Fitting a minibinder to a gamma-glutamylcyclotransferase-like protein

A site built largely from loops poses an awkward chemical problem: charged side chains, exposed backbone and hydrophobic patches lie close together, and a binder must compensate for the water it strips from polar groups. The target here, a gamma-glutamylcyclotransferase AIG2-like domain-containing protein from Paracoccaceae, presented such a site to an 89-residue minibinder. All structures and binding outcomes were computed, and none was measured.

Target sequence: MTPHFFGFGSLVNIATHVYGNTRPARLQGWRRAWVHTPERDLAFLSVTAAPGNVIEGLLAAVPNGDWAALDERETGYVRVDVTAQVGHDMAPAPQISLYQVPEETQDRDANGHKILMSYLDVVLRGYTEVFGEGGARAFMATTDGWDTPILDDRATPRYPRHQEMTTAERAFHDALIAEAGARVLADSQ

Starting binder sequence: MSRRPLTPEERRQLREIIRRFDREARRQGVRPEQYADFFQRELERLTPEERRLLAAAARFINFMLAEHFGVMFQVDPETGELRARRIQP

A model of the two together, with the target as the first chain:
Amino acid sequence: MTPHFFGFGSLVNIATHVYGNTRPARLQGWRRAWVHTPERDLAFLSVTAAPGNVIEGLLAAVPNGDWAALDERETGYVRVDVTAQVGHDMAPAPQISLYQVPEETQDRDANGHKILMSYLDVVLRGYTEVFGEGGARAFMATTDGWDTPILDDRATPRYPRHQEMTTAERAFHDALIAEAGARVLADSQ
Amino acid sequence: MSRRPLTPEERRQLREIIRRFDREARRQGVRPEQYADFFQRELERLTPEERRLLAAAARFINFMLAEHFGVMFQVDPETGELRARRIQP
């Protein structure tokens, strides 16, 4: 069986990549979190082990079983085998991995870090398209770190895979952000 | 390959280099599709010590570069030179 990876961020938005054979899935024992590193004042979306918790995401096949190409794209992340923790109906069951920000590079006490709005919009659109608006709400509820402010870069997006949001999408995402209690900062440039 | 943690001083130096890249990218109005060419030019402006630090730290910073800029730094095994490359899907 072709190995698969579990996407929990931008990879859930299929317009950001070319990977095929996608299907929705649930990952047991993990939560998403915004994490910080001392080298960068932008936050990363990652996962952390959290027994008893479940998150939704997207499975996708590793093209030609070529982990080397995907590992190059995900340079700097740690690949973690989660085969036993993912619910799916494939037979035979594939090997499944996710990419995690290395815990030793994280700085839990860092401040001044920001979440890019242009990135969050892409993730929320992906969750909405795969799991519905209830899925985007669940994304917010199963992600930790909303005390990290969000930089509103929609006018001049900084995220390389940014997508244009409709007025309705911006209104929906803004409501989710407000419900999470996250502070939004204006982009000064 | 061994992945020793960066020292606090090394982390501070990397942060300053990355902040300089951010400031210069904003000053030049660099758009996302231009990041690879921009970083290649900025790598050429580094001091030898800064270049050595980035080469040694490439594993720690490439995930940030990939995620936030869509690029990565690679070390040429023959010359030791850093190069910026666009990450393909």

Initially, the binder's first helix lay along target Pro38, Glu39 and Arg40, while its third helix and the following loop covered target Phe44 and Tyr77. Each variant was made from, and compared with, the best design so far, called the incumbent.

The way I see it, Arg15Lys + Phe69Leu was a large predicted loss for binding. Binder Arg15 had hydrogen-bonded to the backbone of target Pro38, and binder Phe69 had rested against target Arg40. The variant could not be placed reliably, and neither mutation could be blamed alone.

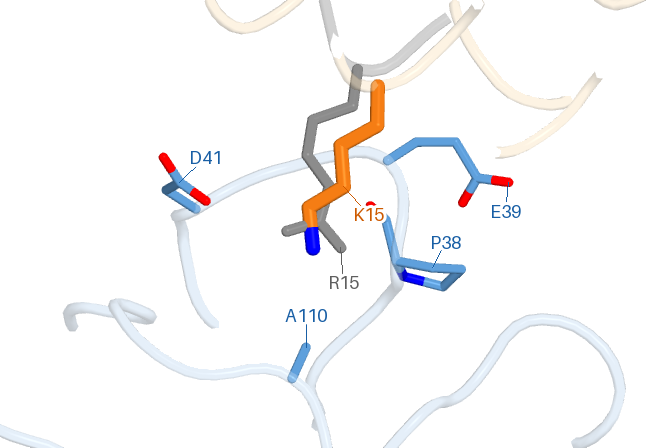
Arg15Lys near target Pro38, Glu39 and Asp41, with the old side chain gray, the new one orange and target residues blue. Throughout, dashed lines are the polar contacts of just the one model drawn; the text counts only contacts that most of the models share.

Predicted binding under Pro89Tyr was greatly improved, and this variant became the incumbent. The binder's terminal proline had only grazed target Val18 and Arg73. Tyrosine lay against target His17, Arg73 and Arg161 and made a backbone-to-backbone hydrogen bond with Val18. Its broad ring and its backbone NH, which proline lacks, probably helped anchor the tail.

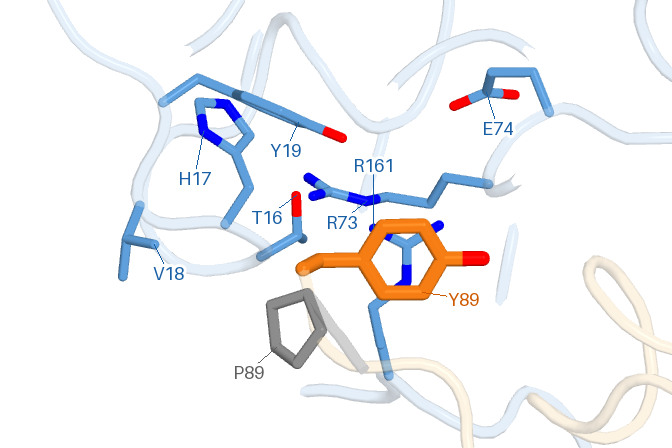
Pro89Tyr with target His17, Val18, Arg73 and Arg161.

The modelled interaction of the Arg85Tyr variant lost much of the incumbent's strength. Arg85, on the binder's second strand, had no lasting target contact, and no dependable complex emerged, so contacts did not explain the result.

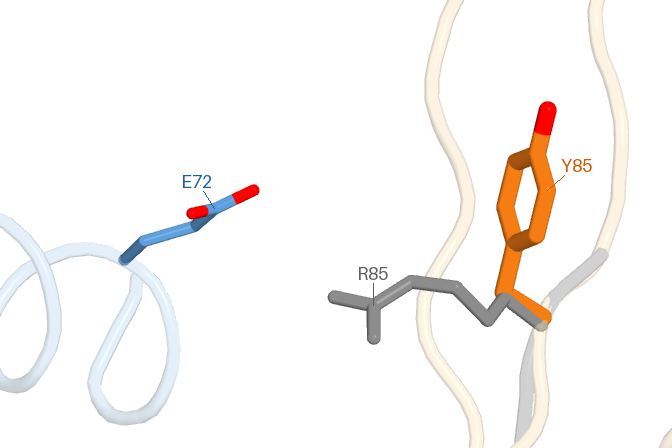
Arg85Tyr overlaid on the earlier pose, near target Glu72.

As I read it, Phe60Arg was a predicted gain, and it was carried forward. Phenylalanine on the third helix had leaned on target Thr105, whereas arginine only brushed Thr105 and Gly76. Elsewhere, binder Arg19 gained a salt bridge to target Asp41. The benefit may have come from that adjustment, or from placing positive charge near target Glu39 and Glu104.

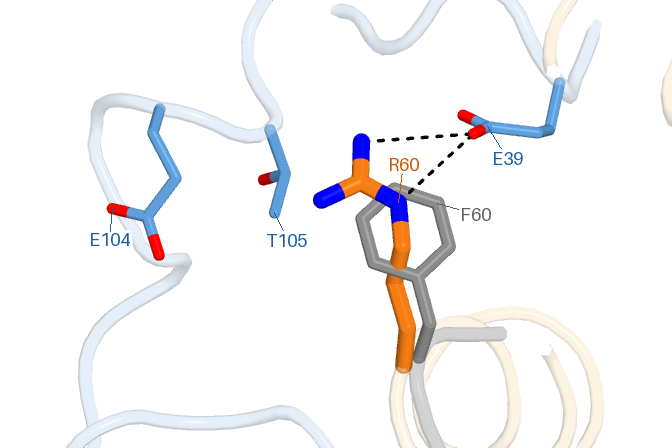
Phe60Arg with target Glu39, Glu104 and Thr105.

Binding under Gln88Phe was predicted to be severely impaired. The glutamine, in the binder's tail, had only skimmed target Arg73, and the variant had no trustworthy placement. So faint a contact offered little explanation.

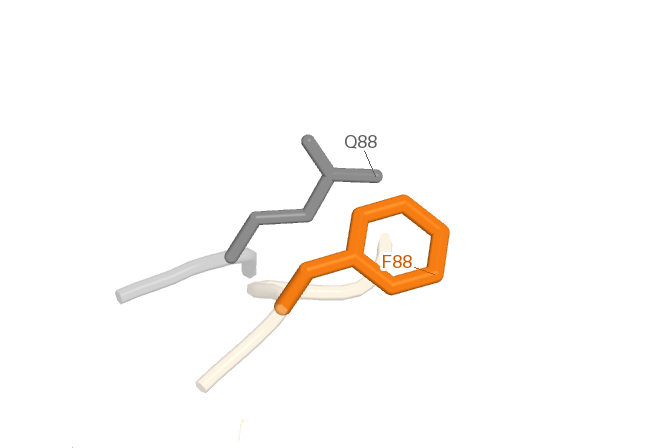
Gln88Phe, with no target residue close enough to be drawn.

The Pro32Leu variant's computed interaction was far weaker than the incumbent's. Both residues, in the second helix, touched target Pro160. Some contacts appeared elsewhere, but binder Arg11 left target Glu39, and binder Arg59 lost its backbone hydrogen bond to target Gly76. Proline's rigidity may have helped seat the binder.

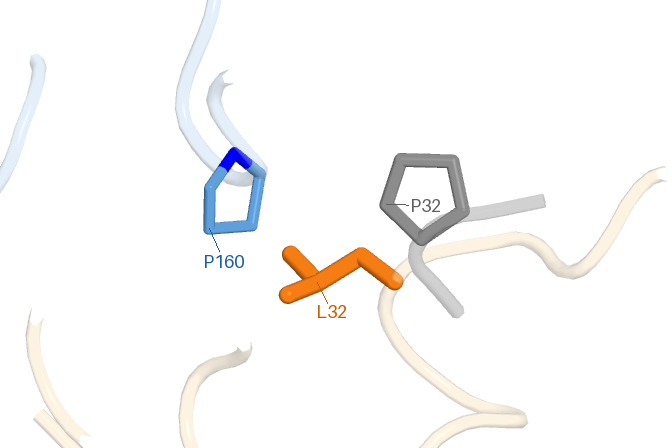
Pro32Leu beside target Pro160.

To my eye, Arg60Gln was a large predicted loss. The light contacts with target Gly76 and Thr105 disappeared, although binder His68 gained a hydrogen bond to the backbone of target Ala43. Arginine had now outperformed two neutral residues, which suggested that its charge mattered.

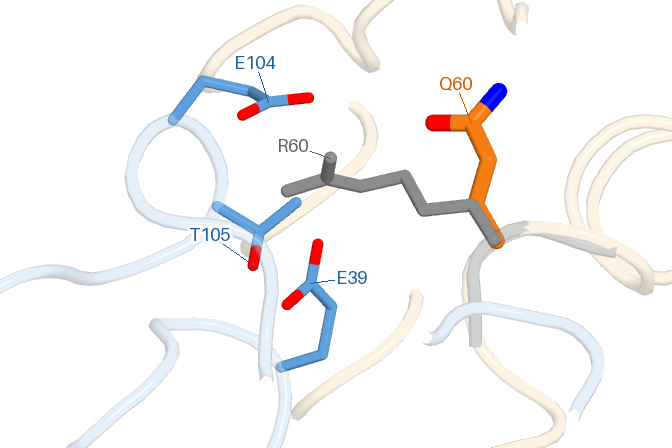
Arg60Gln with target Glu39, Glu104 and Thr105.

Expected binding under Phe69Glu was badly impaired, with no convincing complex. One might imagine glutamate pairing with target Arg40, but this binder loop had met that arginine with an aromatic ring. A carboxylate is costly to dehydrate and probably could not replace the ring's broad surface.

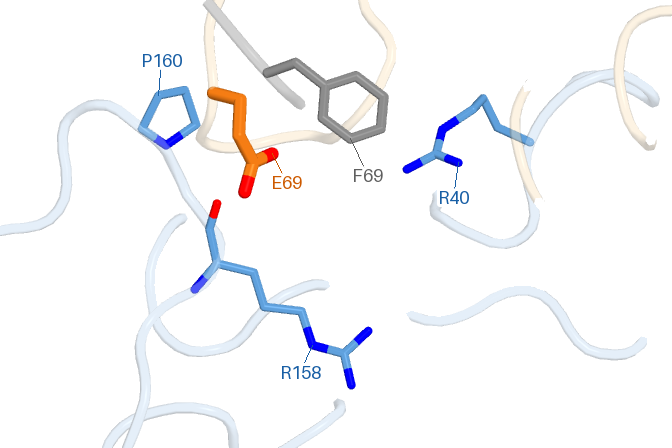
Phe69Glu overlaid on the earlier pose, with target Arg40, Arg158 and Pro160.

The interaction made by the Arg3Ala variant lost a great deal of predicted strength. Near the binder's N terminus, glancing contacts with target Gly76 and Pro102 vanished, and binder Arg59 let go of target Thr75 and Gly76. These losses may have outweighed gains elsewhere, including a salt bridge from binder Arg26 to target Asp187.

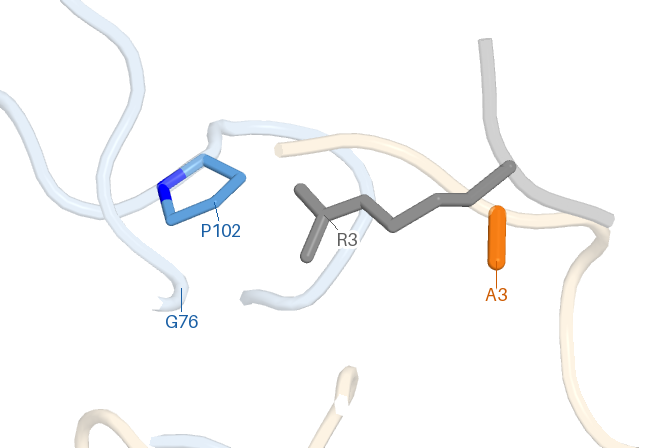
Arg3Ala with target Gly76 and Pro102.

The way I see it, Met64Leu + Met72Gln was a predicted gain, and both mutations entered the incumbent. Leucine on the third helix kept methionine's contacts with target Thr37, Glu39, Arg40 and Phe44, and added a hydrogen bond from its backbone to Arg40. On the first strand, glutamine replaced a loosely touching methionine and hydrogen-bonded to the backbone of target Glu72 and Arg73. An amide suits exposed backbone, but neither mutation was tested alone.

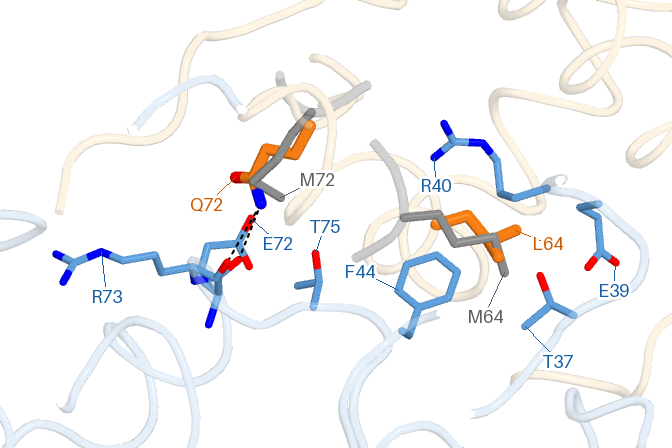
Met64Leu + Met72Gln with target Thr37, Arg40, Phe44, Glu72 and Arg73.

Modelled binding under Phe63Gly + Tyr89Pro was greatly impaired, leaving no reliable arrangement. Binder Phe63 had nestled among target Thr37, Gly76, Tyr77, Val101, Pro102 and Thr105. Glycine removed that ring while proline undid the earlier tail mutation, so two likely anchors went together.

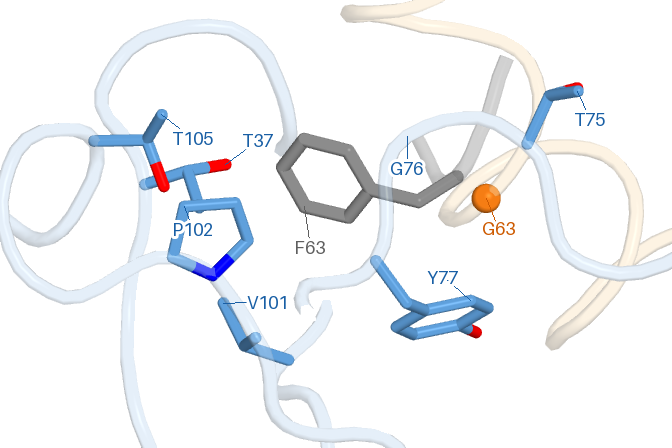
Phe63Gly overlaid on the earlier pose, with target Thr37, Tyr77 and Val101.

The Leu64Glu variant's predicted interaction fell far below the incumbent's, and its position was uncertain. Methionine and leucine had both offered nonpolar surface to target Phe44. Glutamate would presumably bury a charge there, close to the like charge of target Glu39.

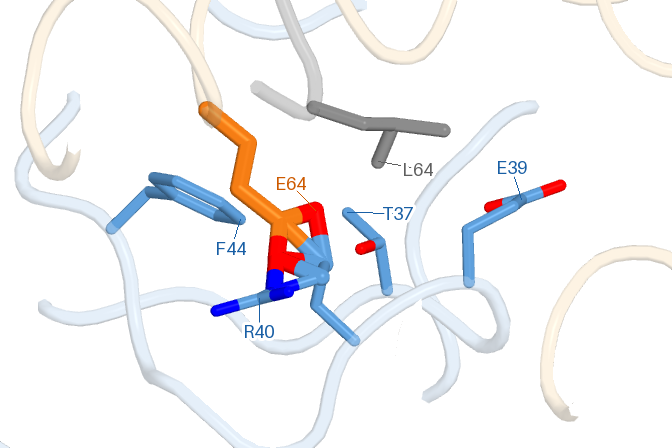
Leu64Glu with target Thr37, Glu39, Arg40 and Phe44.

I read Gly70Tyr as a large predicted loss. The glycine had scarcely reached target Pro160, and the variant gave no credible complex. This binder loop may have needed glycine's backbone freedom, or lacked room for a ring.

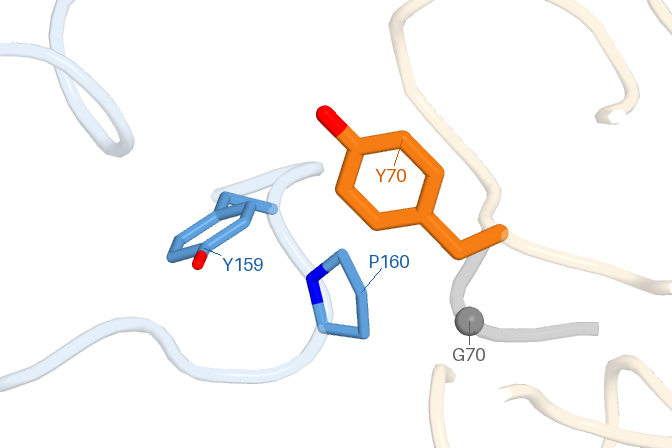
Gly70Tyr overlaid on the earlier pose, near target Tyr159 and Pro160.

Computed binding under Arg31Leu + Pro32Trp was strongly impaired. Binder Arg31 had touched target Thr156 and hydrogen-bonded to the backbone of Pro157, and leucine did neither. Tryptophan kept target Pro160 but exchanged Arg158 for Arg161, while binder Tyr35 lost its bond to the backbone of target Arg158. Either mutation could have loosened the hold on this target loop.

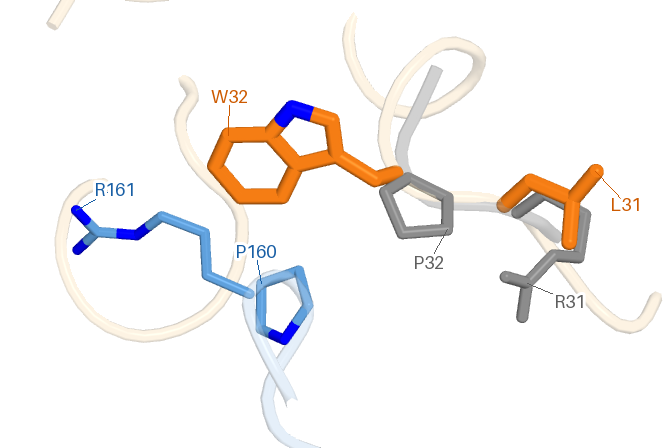
Arg31Leu + Pro32Trp near target Pro160 and Arg161, with the old binder overlaid on the new pose.

The Tyr89Ser variant lost much of the incumbent's predicted strength and could not be positioned with confidence. Serine retained a backbone NH but lacked the ring that had spanned target His17, Arg73 and Arg161. Together with the proline comparison, this suggested that tyrosine's side chain mattered.

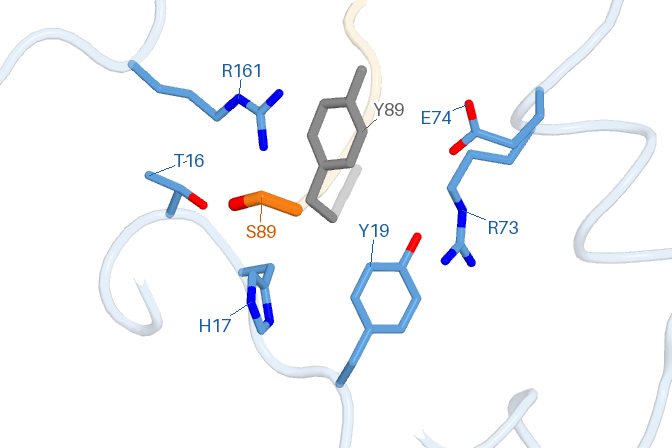
Tyr89Ser overlaid on the earlier pose, with target His17, Arg73 and Arg161.

In my view, Ile18His was a large predicted loss. Both residues, on the first helix, met target Glu39. Elsewhere some packing was gained, but hydrogen bonds from binder Asn62 to target Thr75 and from binder Glu67 to target Tyr159 disappeared. The more polar ring may have shifted the binder's seating.

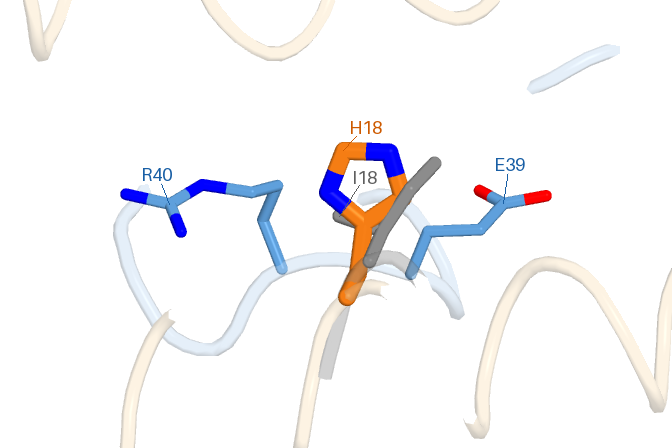
Ile18His with target Glu39 and Arg40.

Binding under Arg15Tyr + His68Asn was predicted to be much poorer, with no dependable placement. Binder Arg15 had lain against target Pro38 and Glu39. Binder His68 had hydrogen-bonded to target Arg40 and the Ala43 backbone while touching Leu42 and Phe44. Asparagine may have been too small for both jobs, though its effect was not isolated.

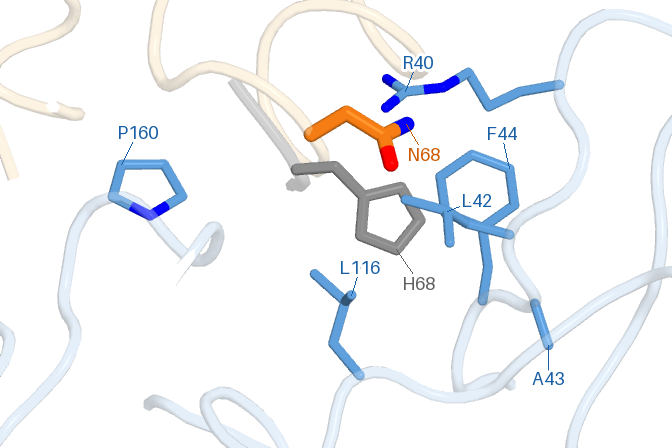
His68Asn with target Arg40, Leu42, Ala43 and Phe44.

The Phe63Lys variant's modelled interaction was far weaker than the incumbent's, and no reliable complex emerged. This time position 63 changed alone. A flexible, charged chain probably could not replace the ring against target Tyr77, Val101 and Pro102.

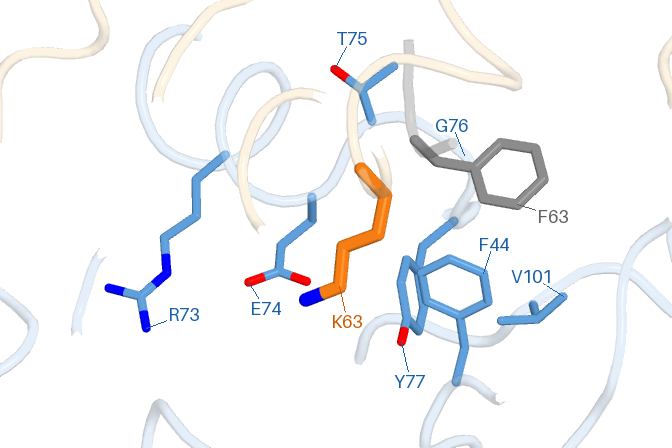
Phe63Lys with target Phe44, Thr75, Tyr77 and Val101.

The best design overall carried Phe60Arg + Met64Leu + Met72Gln + Pro89Tyr. It had a confidently modelled interface and was predicted to bind far better than the start.

Final binder sequence: MSRRPLTPEERRQLREIIRRFDREARRQGVRPEQYADFFQRELERLTPEERRLLAAAARRINFLLAEHFGVQFQVDPETGELRARRIQY

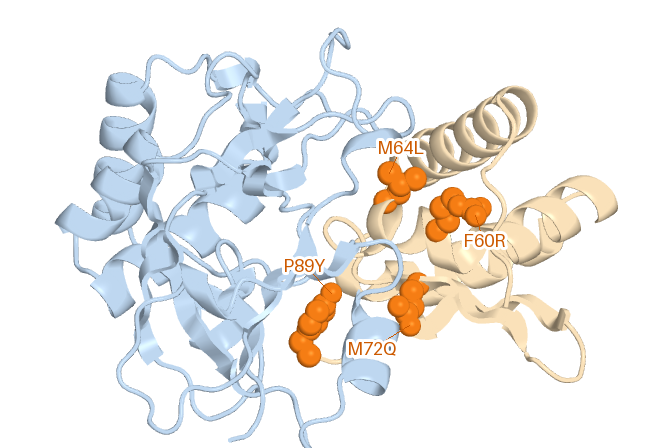
The final complex, with the target pale blue, the binder pale orange and side chains that differ from the start as orange spheres.

The predictions favored a nonpolar centre on the binder, with aromatic Phe63 against target Tyr77 and Val101, and Leu64 against target Phe44. They also favored rings around it: binder His68 and Phe69 beside target Arg40, and binder Tyr89 across target His17, Arg73 and Arg161. At the edges, the preferred binder offered hydrogen bonds to target backbone through Arg31 and Gln72, though neither was tested alone, and kept positive Arg60, aliphatic Ile18, rigid Pro32 and flexible Gly70. The changes to avoid, by these predictions, were lysine or glutamate in the nonpolar centre, removal of the anchoring rings, and casual replacement of binder residues such as Arg3, Arg85 and Gln88 merely because they made little contact.